Side-chain replacements in a nanobody against an actinomycete helix-hairpin-helix protein

The target was a helix-hairpin-helix domain-containing protein from Actinomycetes, possibly just one domain of it. The site spanned a patch of short helices and loops, along with the arginine-rich N-terminus. All structures and binding outcomes here came from a structure prediction model, and none was measured.

Target sequence: MARPHERRQRRAEARRILDRDPALARELRIGRPDLPRQFDDGGLVDINHVPVAILATLPGFTPELAERVARSRDEHHGFAFVQELEVYANLPGGLADELAERLVFLR

Starting nanobody: QVQLVESGGGLVQAGGSLRLSCAASGFTISSHAMWWYRQAPGKEREWVAAIYRDGSATWYADSVKGRFTISRDNAKNTVYLQMNSLKPEDTAVYYCNVLVWDASIDLYQYWGQGTQVTVSA

Computed backbone of the complex, before any changes:
């Protein structure tokens, strides 16, 4: 199992790929632990595309919160950044900040 | 040493039923959501069903809603998939899966070796 330092480095690399080459990020399935993939993104979750069941696994999430986030992302055609979770889905600010390093927002 | 072992697969006629089991060892499933996935010949592995850690919520792929039921018995450290009204399209290797968020909020994923389900016309 990878150490926390290695996981952070992998997340940083995955984010650089996403910023520079979104098509490659989609091909590598960055943020999609629900899909088969060979690329290790360090544990990122694409909050805009993962199934509700994956949202329910996030720290601090209940099934009710996961369903609320899923409804809100559909209504708002996805989230662009973490503060939109607080505003549109009523995610507690402390939780949003805690998860920010683990979330990505693919179009 | 996390280990997931699926069992209960086999050959069944269309319209029949099977119950799959996933016995977990090396960790306690009571704190974790559990998943079933399947992989049909020539296709990518796909998500089938999930169950929340306390059993209070379940989720299903559209293709199996109303026919499959995921359940858990935390005392036996085991997850089940009851498959009713089976169709040839359900033919696949079925995998149990767990996602574990550790104390440093890192996500780890573990898979079983799978159990074959074959549904004949």
């Amino acid at each position: 199992m990878a150490r926390p330092h290695e996981r952070r480095q992998r997340r940083a690399e995955a984010r650089r790929i996403l910023d520079r080459d979104p098509a490659l990020a989609r091909e590598l399935r960055i943020g999609r632990p629900d899909l088969p993939r060979q690329f290790d993104d360090g544990g990122l979750v694409d909050i805009n595309h993962v199934p509700v069941a994956i949202l329910a696994t996030l720290p601090g999430f209940t099934p009710e919160l996961a369903e609320r986030v899923a409804r809100s992302r559909d209504e708002h055609h996805g989230f662009a950044f973490v503060q939109e979770l607080e505003v549109y889905a009523n995610l507690p600010g402390g939780l949003a900040d805690e998860l920010a390093e683990r979330l990505v927002f693919l179009r | 040493q996390v280990q997931l072992v699926e069992s209960g697969g086999g050959l069944v006629q269309a319209g029949g039923s099977l119950r799959l089991s996933c016995a977990a060892s090396g960790f306690t499933i009571s704190s974790h959501a559990m998943w079933w996935y399947r992989q049909a010949p020539g296709k990518e592995r796909e998500w089938v069903a999930a169950i929340y850690r306390d059993g209070s919520a379940t989720w299903y792929a559209d293709s199996v809603k109303g026919r499959f039921t995921i359940s858990r018995d935390n005392a036996k450290n085991t997850v089940y998939l009851q498959m009713n009204s089976l169709k040839p399209e359900d033919t696949a290797v079925y995998y149990c899966n767990v996602l574990v968020w550790d104390a440093s909020i890192d996500l780890y994923q573990y898979w079983g070796q799978g159990t074959q389900v074959t549904v004949s016309a």

Numbering ran sequentially along each chain, without an antibody scheme. Initially, the binder's W35, Y52, A57 and W59 covered the target surface around A53, A56 and P63. CDR3 reached from target T57 and P59 across R102 to the N-terminus, while framework E44 paired with target R29. Every replacement was in the binder, and each mutant was built on and compared with the current lead, at first the starting nanobody.

The first mutant was A33L+Y52R+D106E. Binder A33 grazed target T57, Y52 lay against target A56 and P63 and hydrogen-bonded to the F61 backbone, and D106 touched target R7 and formed salt bridges with R11 and R102. The combination was predicted to be very harmful. The model could not place this nanobody confidently, leaving no contacts to interpret and no way to assign blame.

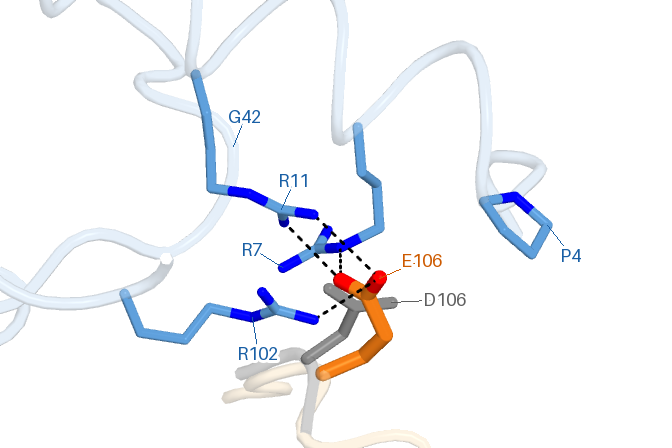
D106E near target R7, R11 and R102, with the old side chain gray, the new one orange and target residues blue. Dashes in these pictures mark polar contacts in a single prediction; the discussion ignores those that don't recur across predictions.

Y52V alone exchanged the ring resting on target A56 and P63 for a small branched side chain. By the model, this mutant was far less likely to bind. Again no reliable arrangement emerged, probably because valine was too short to cover that nonpolar patch.

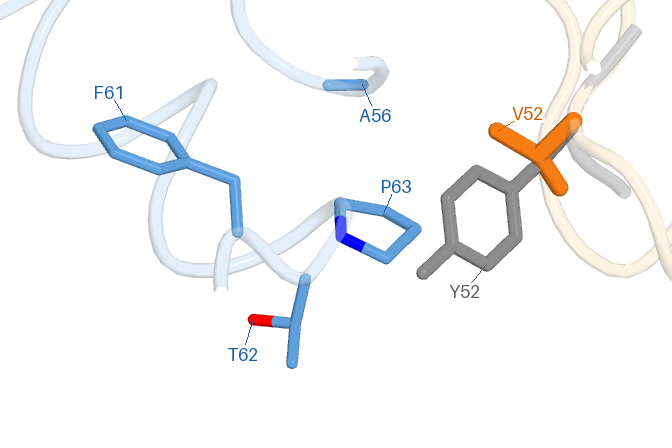
Y52V with target A56, F61 and P63.

I105L altered a CDR3 residue that met target R102 through both packing and a backbone hydrogen bond. It was predicted to be very helpful and became the current lead. Leucine kept those contacts and added target P59 and E98, although binder D106 lost its salt bridge to R102. Moving the branch one carbon outward probably let the same nonpolar volume reach further into this spot.

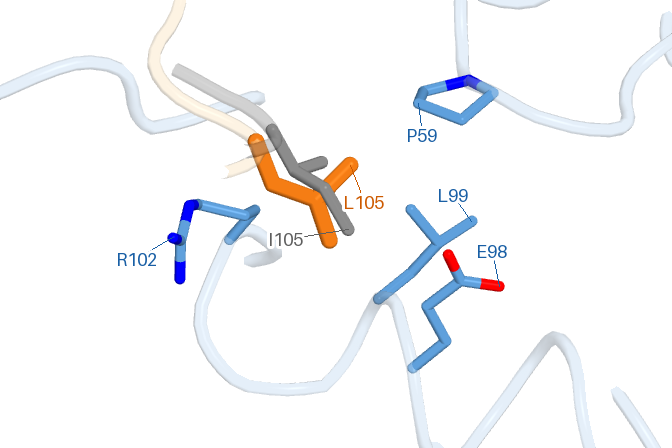
I105L among target P59, E98 and R102.

Next came D106Y+Y108E+Y110W. Binder D106 touched target R7 and paired with R11, Y108 lay on target M1 and hydrogen-bonded to the A2 backbone, and Y110 brushed M1. The model made this mutant much less likely to bind. Y106 still met R7 but could form no salt bridge, E108 only skimmed M1, and W110 found no consistent partner. Binder L107 also lost its backbone bond to R7, suggesting that the replacements together loosened the hold on the N-terminus.

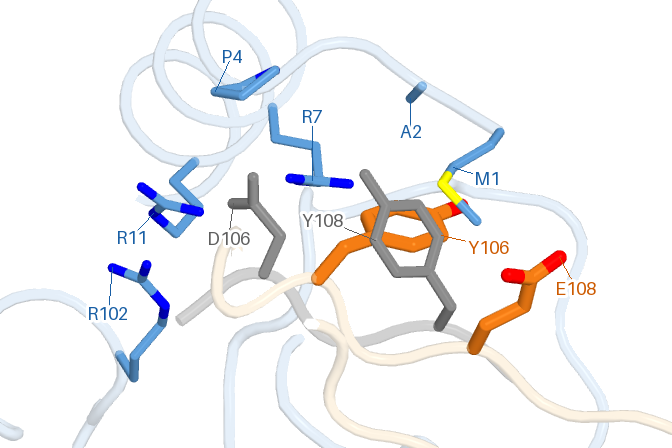
D106Y and Y108E near target M1, A2, R7 and R11.

S31G changed a CDR1 serine with no lasting target contact. The replacement was predicted to be harmless but no improvement, and was not kept. Glycine made no steady contact either, as expected for a position outside the interface.

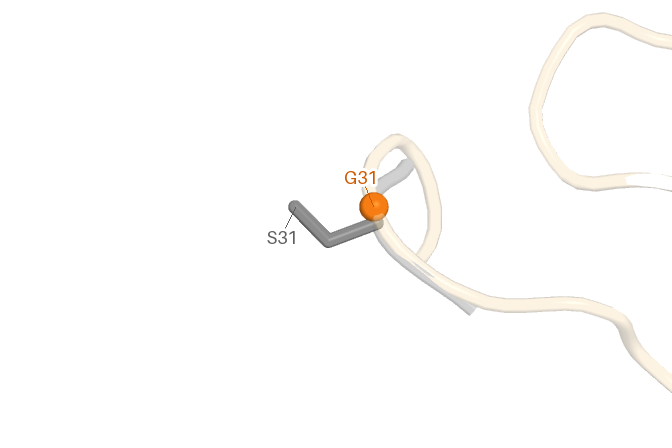
S31G, with no target residue close enough to draw.

Y108T removed the tyrosine engaging target M1 and the A2 backbone. The prediction was that this was very harmful. Threonine had no persistent contact, and binder Y37 left target D34, though the D106 bridge to target R102 returned. A short side chain probably could not reach and cover the methionine.

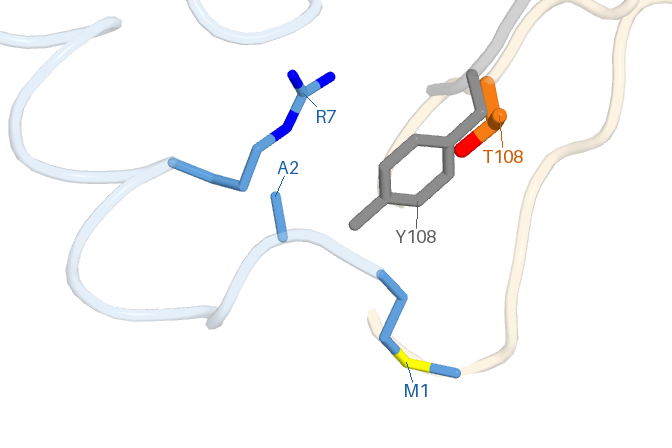
Y108T near target M1, A2 and R7.

L105M replaced the leucine sitting among target P59, E98 and R102. By the model, binding was about equally likely, so leucine stayed. Methionine kept E98, R102 and the backbone bond while trading P59 for target L99. This spot seemed to accept either nonpolar side chain with reach beyond isoleucine's.

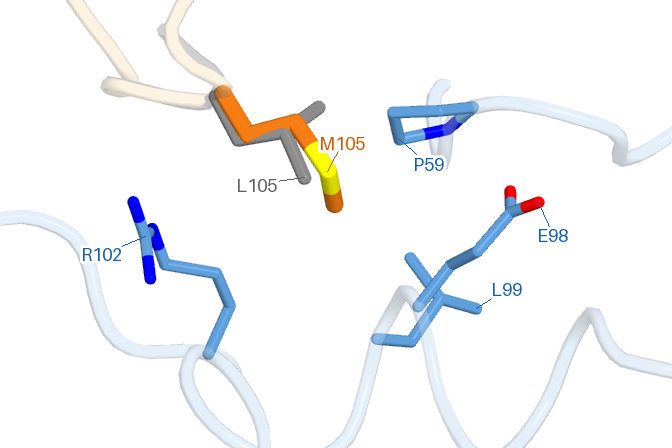
L105M with target P59, E98, L99 and R102.

W101F+D106G+Y108T involved the tryptophan that contacted target V45, T57, L58, P59 and R102 and hydrogen-bonded to the T57 backbone, plus the residues holding target R11 and M1. The mutant was far less likely to bind, by the model. F101 lost V45 and T57, G106 and T108 made only glancing contacts, and binder residues 104 and 105 lost their backbone bonds to R102. Y108T had already been damaging alone, so the cost of the other replacements could not be separated.

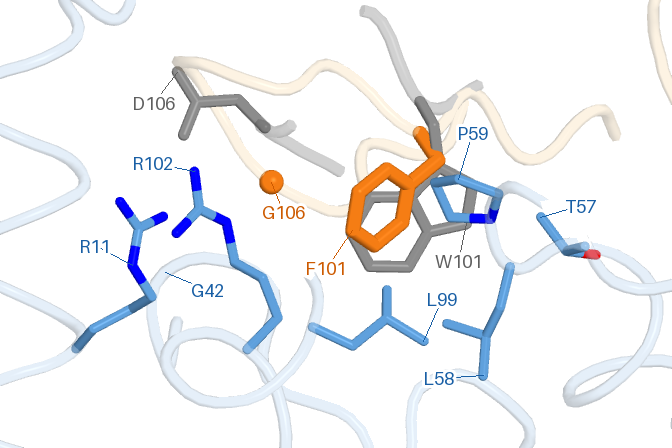
W101F and D106G near target R11, T57, P59 and R102.

In Y52F+L99S+L105M, binder Y52 had been holding target A56, P63 and the F61 backbone, binder L99 had lightly touched target P33, I54 and T57, and L105 had occupied the spot by target P59 and R102. This set was predicted to be strongly harmful. F52 kept its packing without the hydrogen bond, S99 lost touch with the target, and M105 met P59 and E98. Since L105M alone was tolerated, suspicion fell on the other replacements.

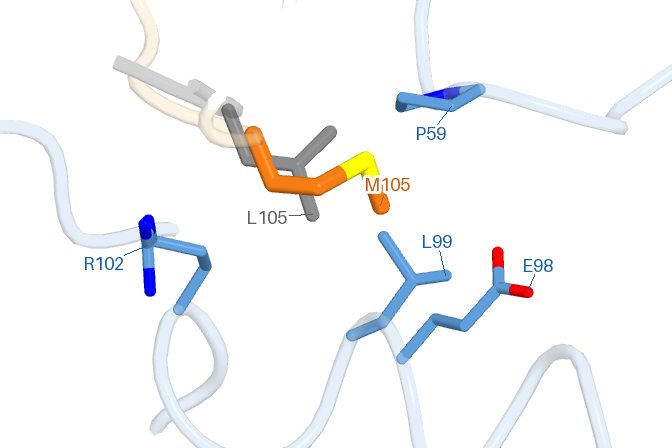
L105M in this combination, near target P59, E98 and R102.

Y52W enlarged the ring lying over target A56 and P63 and bonding to F61. The model rated it much less likely to bind. Tryptophan retained the packing but lost the hydrogen bond. The bulkier ring may have sat poorly among its existing neighbours, although the contacts did not show why the cost was so large.

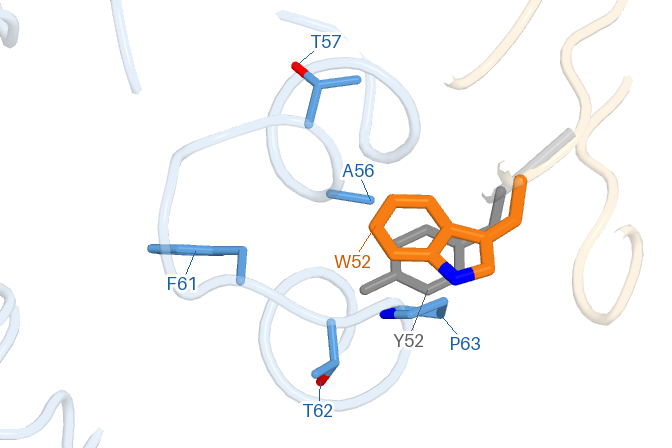
Y52W beside target A56, F61 and P63.

Y52W+V100I+S104N combined that replacement with changes at binder V100, which had no regular target contact, and S104, whose backbone bonded to target R102. Together they were predicted to be very harmful. W52 again met A56 and P63, I100 made no stable contact, and N104 preserved the backbone bond. The added replacements apparently did not offset the tryptophan.

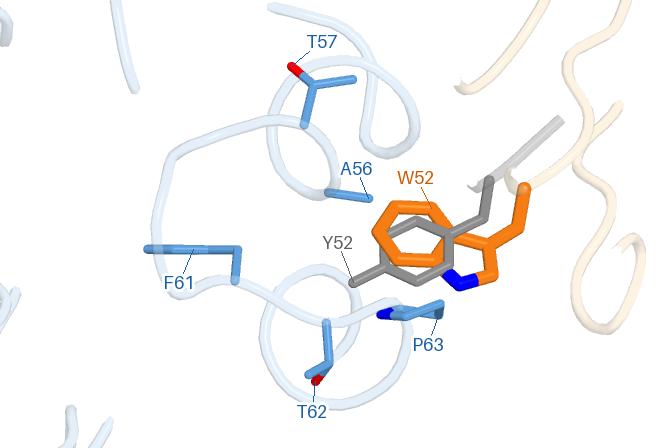
Y52W in this combination, beside target A56, F61 and P63.

L99G stripped the side chain from the binder leucine that skimmed target P33, I54 and T57. Binding became far less likely, by the model. Glycine made no steady contact, and binder L107 came away from target G43. Such light contacts hardly explained the loss, so the leucine may have supported the shape of CDR3.

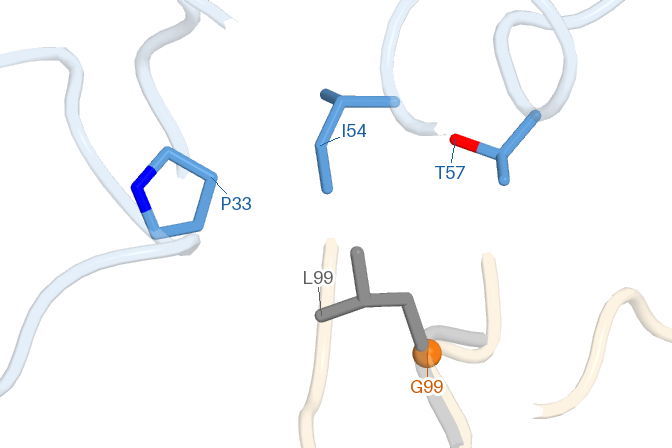
Binder L99G near target P33, I54 and T57.

A57I added bulk to a CDR2 alanine resting against target P63. It was predicted to do considerable harm. Isoleucine still touched P63, but binder W59 no longer did, and Y52 lost its bond to the target F61 backbone. The larger side chain probably crowded its aromatic neighbours.

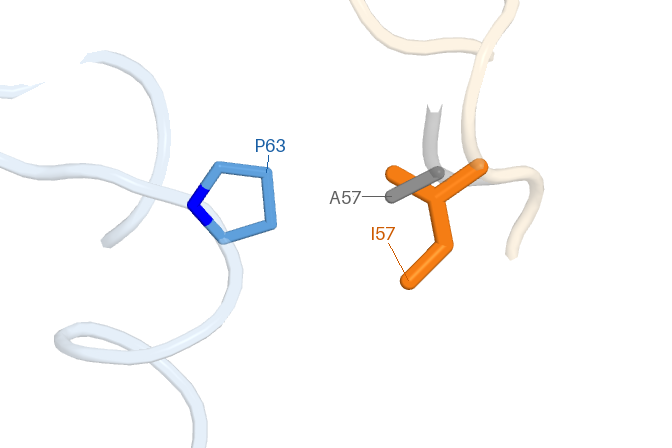
A57I against target P63.

Y108E put a carboxylate in place of the ring contacting target M1 and A2. This mutant was less likely to bind, by the model. Glutamate gave up those contacts and formed a salt bridge with target R7. That may have made it less costly than threonine, but an exposed charge pair apparently could not make up for the tyrosine.

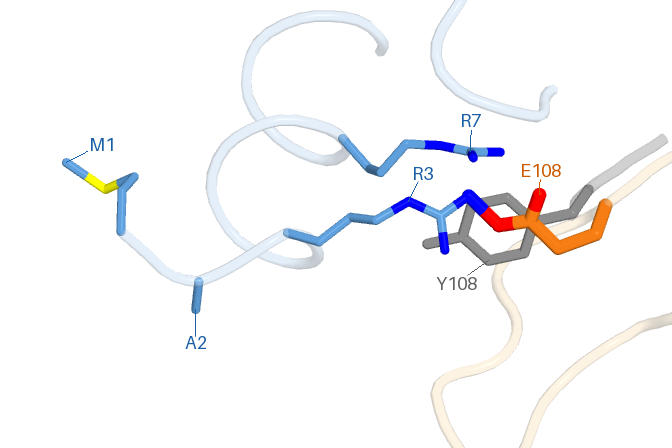
Y108E near target M1, A2 and R7.

Y52F removed only the hydroxyl from the tyrosine at target A56, P63 and F61. It was predicted to be harmless, without a gain, and was not carried forward. Phenylalanine kept the packing and lost the hydrogen bond, suggesting that the ring mattered more than the bond. This also made L99S the likeliest culprit in Y52F+L99S+L105M.

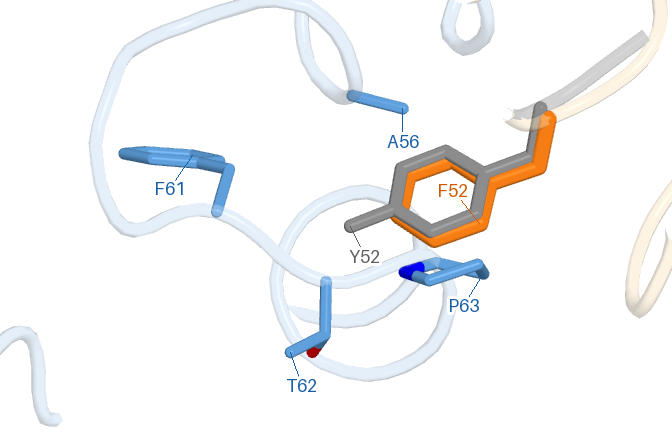
Y52F with target A56, F61 and P63.

W101Y changed the tryptophan that spanned target V45, T57, L58, P59 and R102. The model found the mutant much less likely to bind. Tyrosine kept T57, L58 and P59 but lost V45, R102 and the bond to the T57 backbone. As with phenylalanine, a single ring seemed unable to match the indole's breadth and well-placed NH donor.

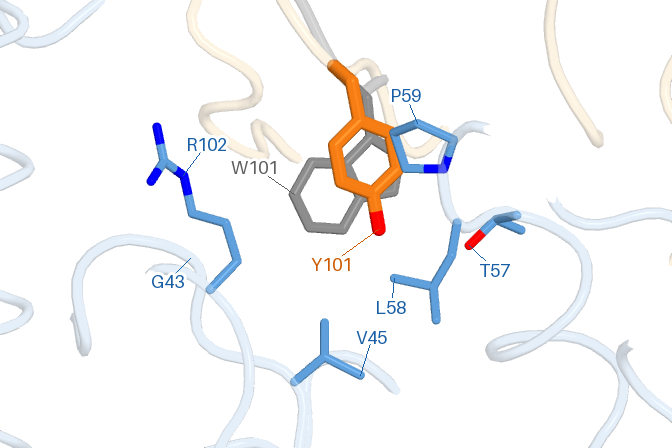
W101Y among target V45, T57, L58, P59 and R102.

A33I+Y52W+S104N altered the alanine just reaching target T57, the tyrosine at target A56, P63 and F61, and the serine backbone-bonded to target R102. The combination was predicted to be helpful and became the current lead. I33 nestled against A56 and T57, W52 added target T62 to A56 and P63, and N104 kept the backbone bond. Y52W had fared badly both alone and with V100I+S104N, so I33 plausibly filled space beside the indole and seated it better. A33I was never tested alone, however.

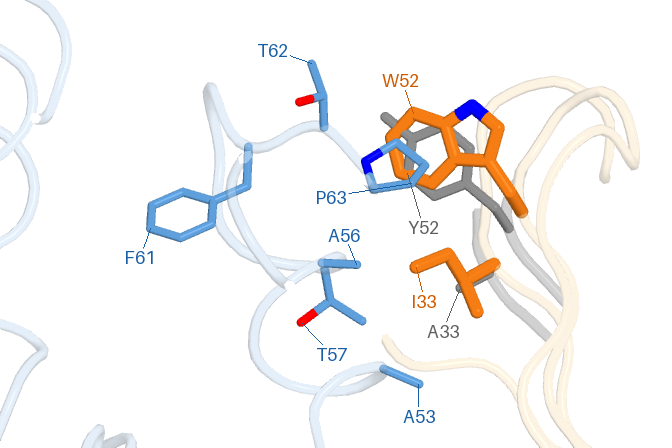
Y52W and A33I near target A56, T57, T62 and P63.

W52Y+N104G+Y108T changed the tryptophan covering target A56, T62 and P63, the asparagine backbone-bonded to target R102, and the tyrosine on target M1. The predicted effect was harmful. Y52 regained the F61 bond but lost T62, G104 kept its backbone bond, and T108 had no lasting contact. Y108T could have accounted for the decline, given its earlier result, though the others may have contributed.

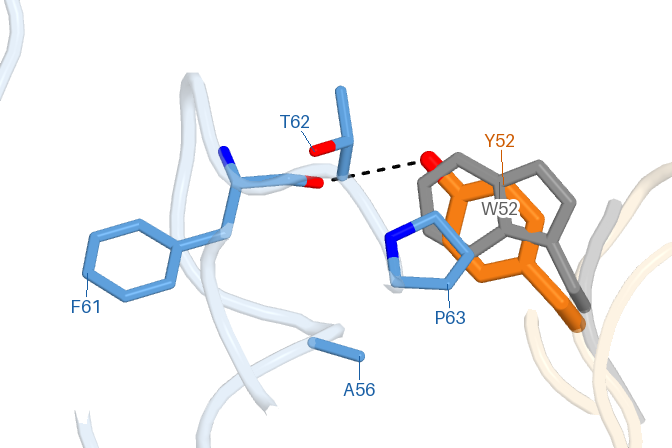
W52Y with target A56, F61, T62 and P63.

The best design overall carried A33I+Y52W+S104N+I105L. By the model, it was far more likely to bind than the starting nanobody, and its interface was confidently predicted.

Final nanobody: QVQLVESGGGLVQAGGSLRLSCAASGFTISSHIMWWYRQAPGKEREWVAAIWRDGSATWYADSVKGRFTISRDNAKNTVYLQMNSLKPEDTAVYYCNVLVWDANLDLYQYWGQGTQVTVSA

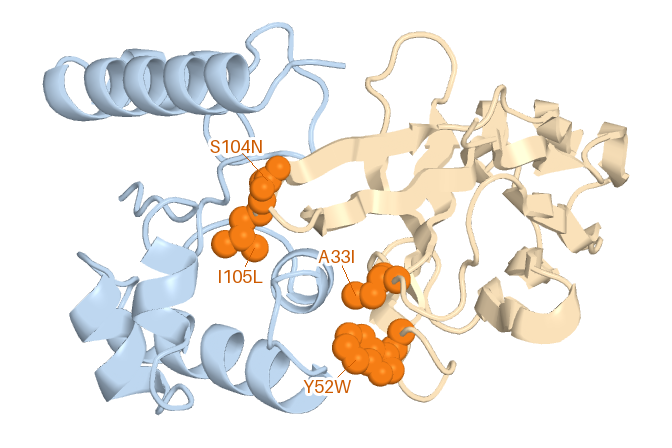
The final complex, with the target pale blue, the binder pale orange and the changed side chains as orange spheres.

For this target, the predictions favored broad nonpolar coverage, with tryptophan at binder position 101 over target T57, L58 and P59, and leucine or methionine at 105 beside target R102. The patch around target A56 and P63 suited an aromatic ring at binder 52, either tyrosine or phenylalanine, with tryptophan favored only alongside I33 and N104. It also suited a small alanine at binder 57. Tyrosine was preferred at binder 108 against target M1, and leucine at binder 99 despite its modest contacts. Binder D106 complemented target R11, though it was never varied alone, and W35, E44 and W59 held their places untested.

The predictions argued against shrinking binder residues 52, 99, 101 or 108, crowding 57, or trading ring packing for an exposed salt bridge. The bridge from binder D106 to target R102 was a poor guide, since it vanished in the largest predicted gain and reappeared in several mutants that fared worse.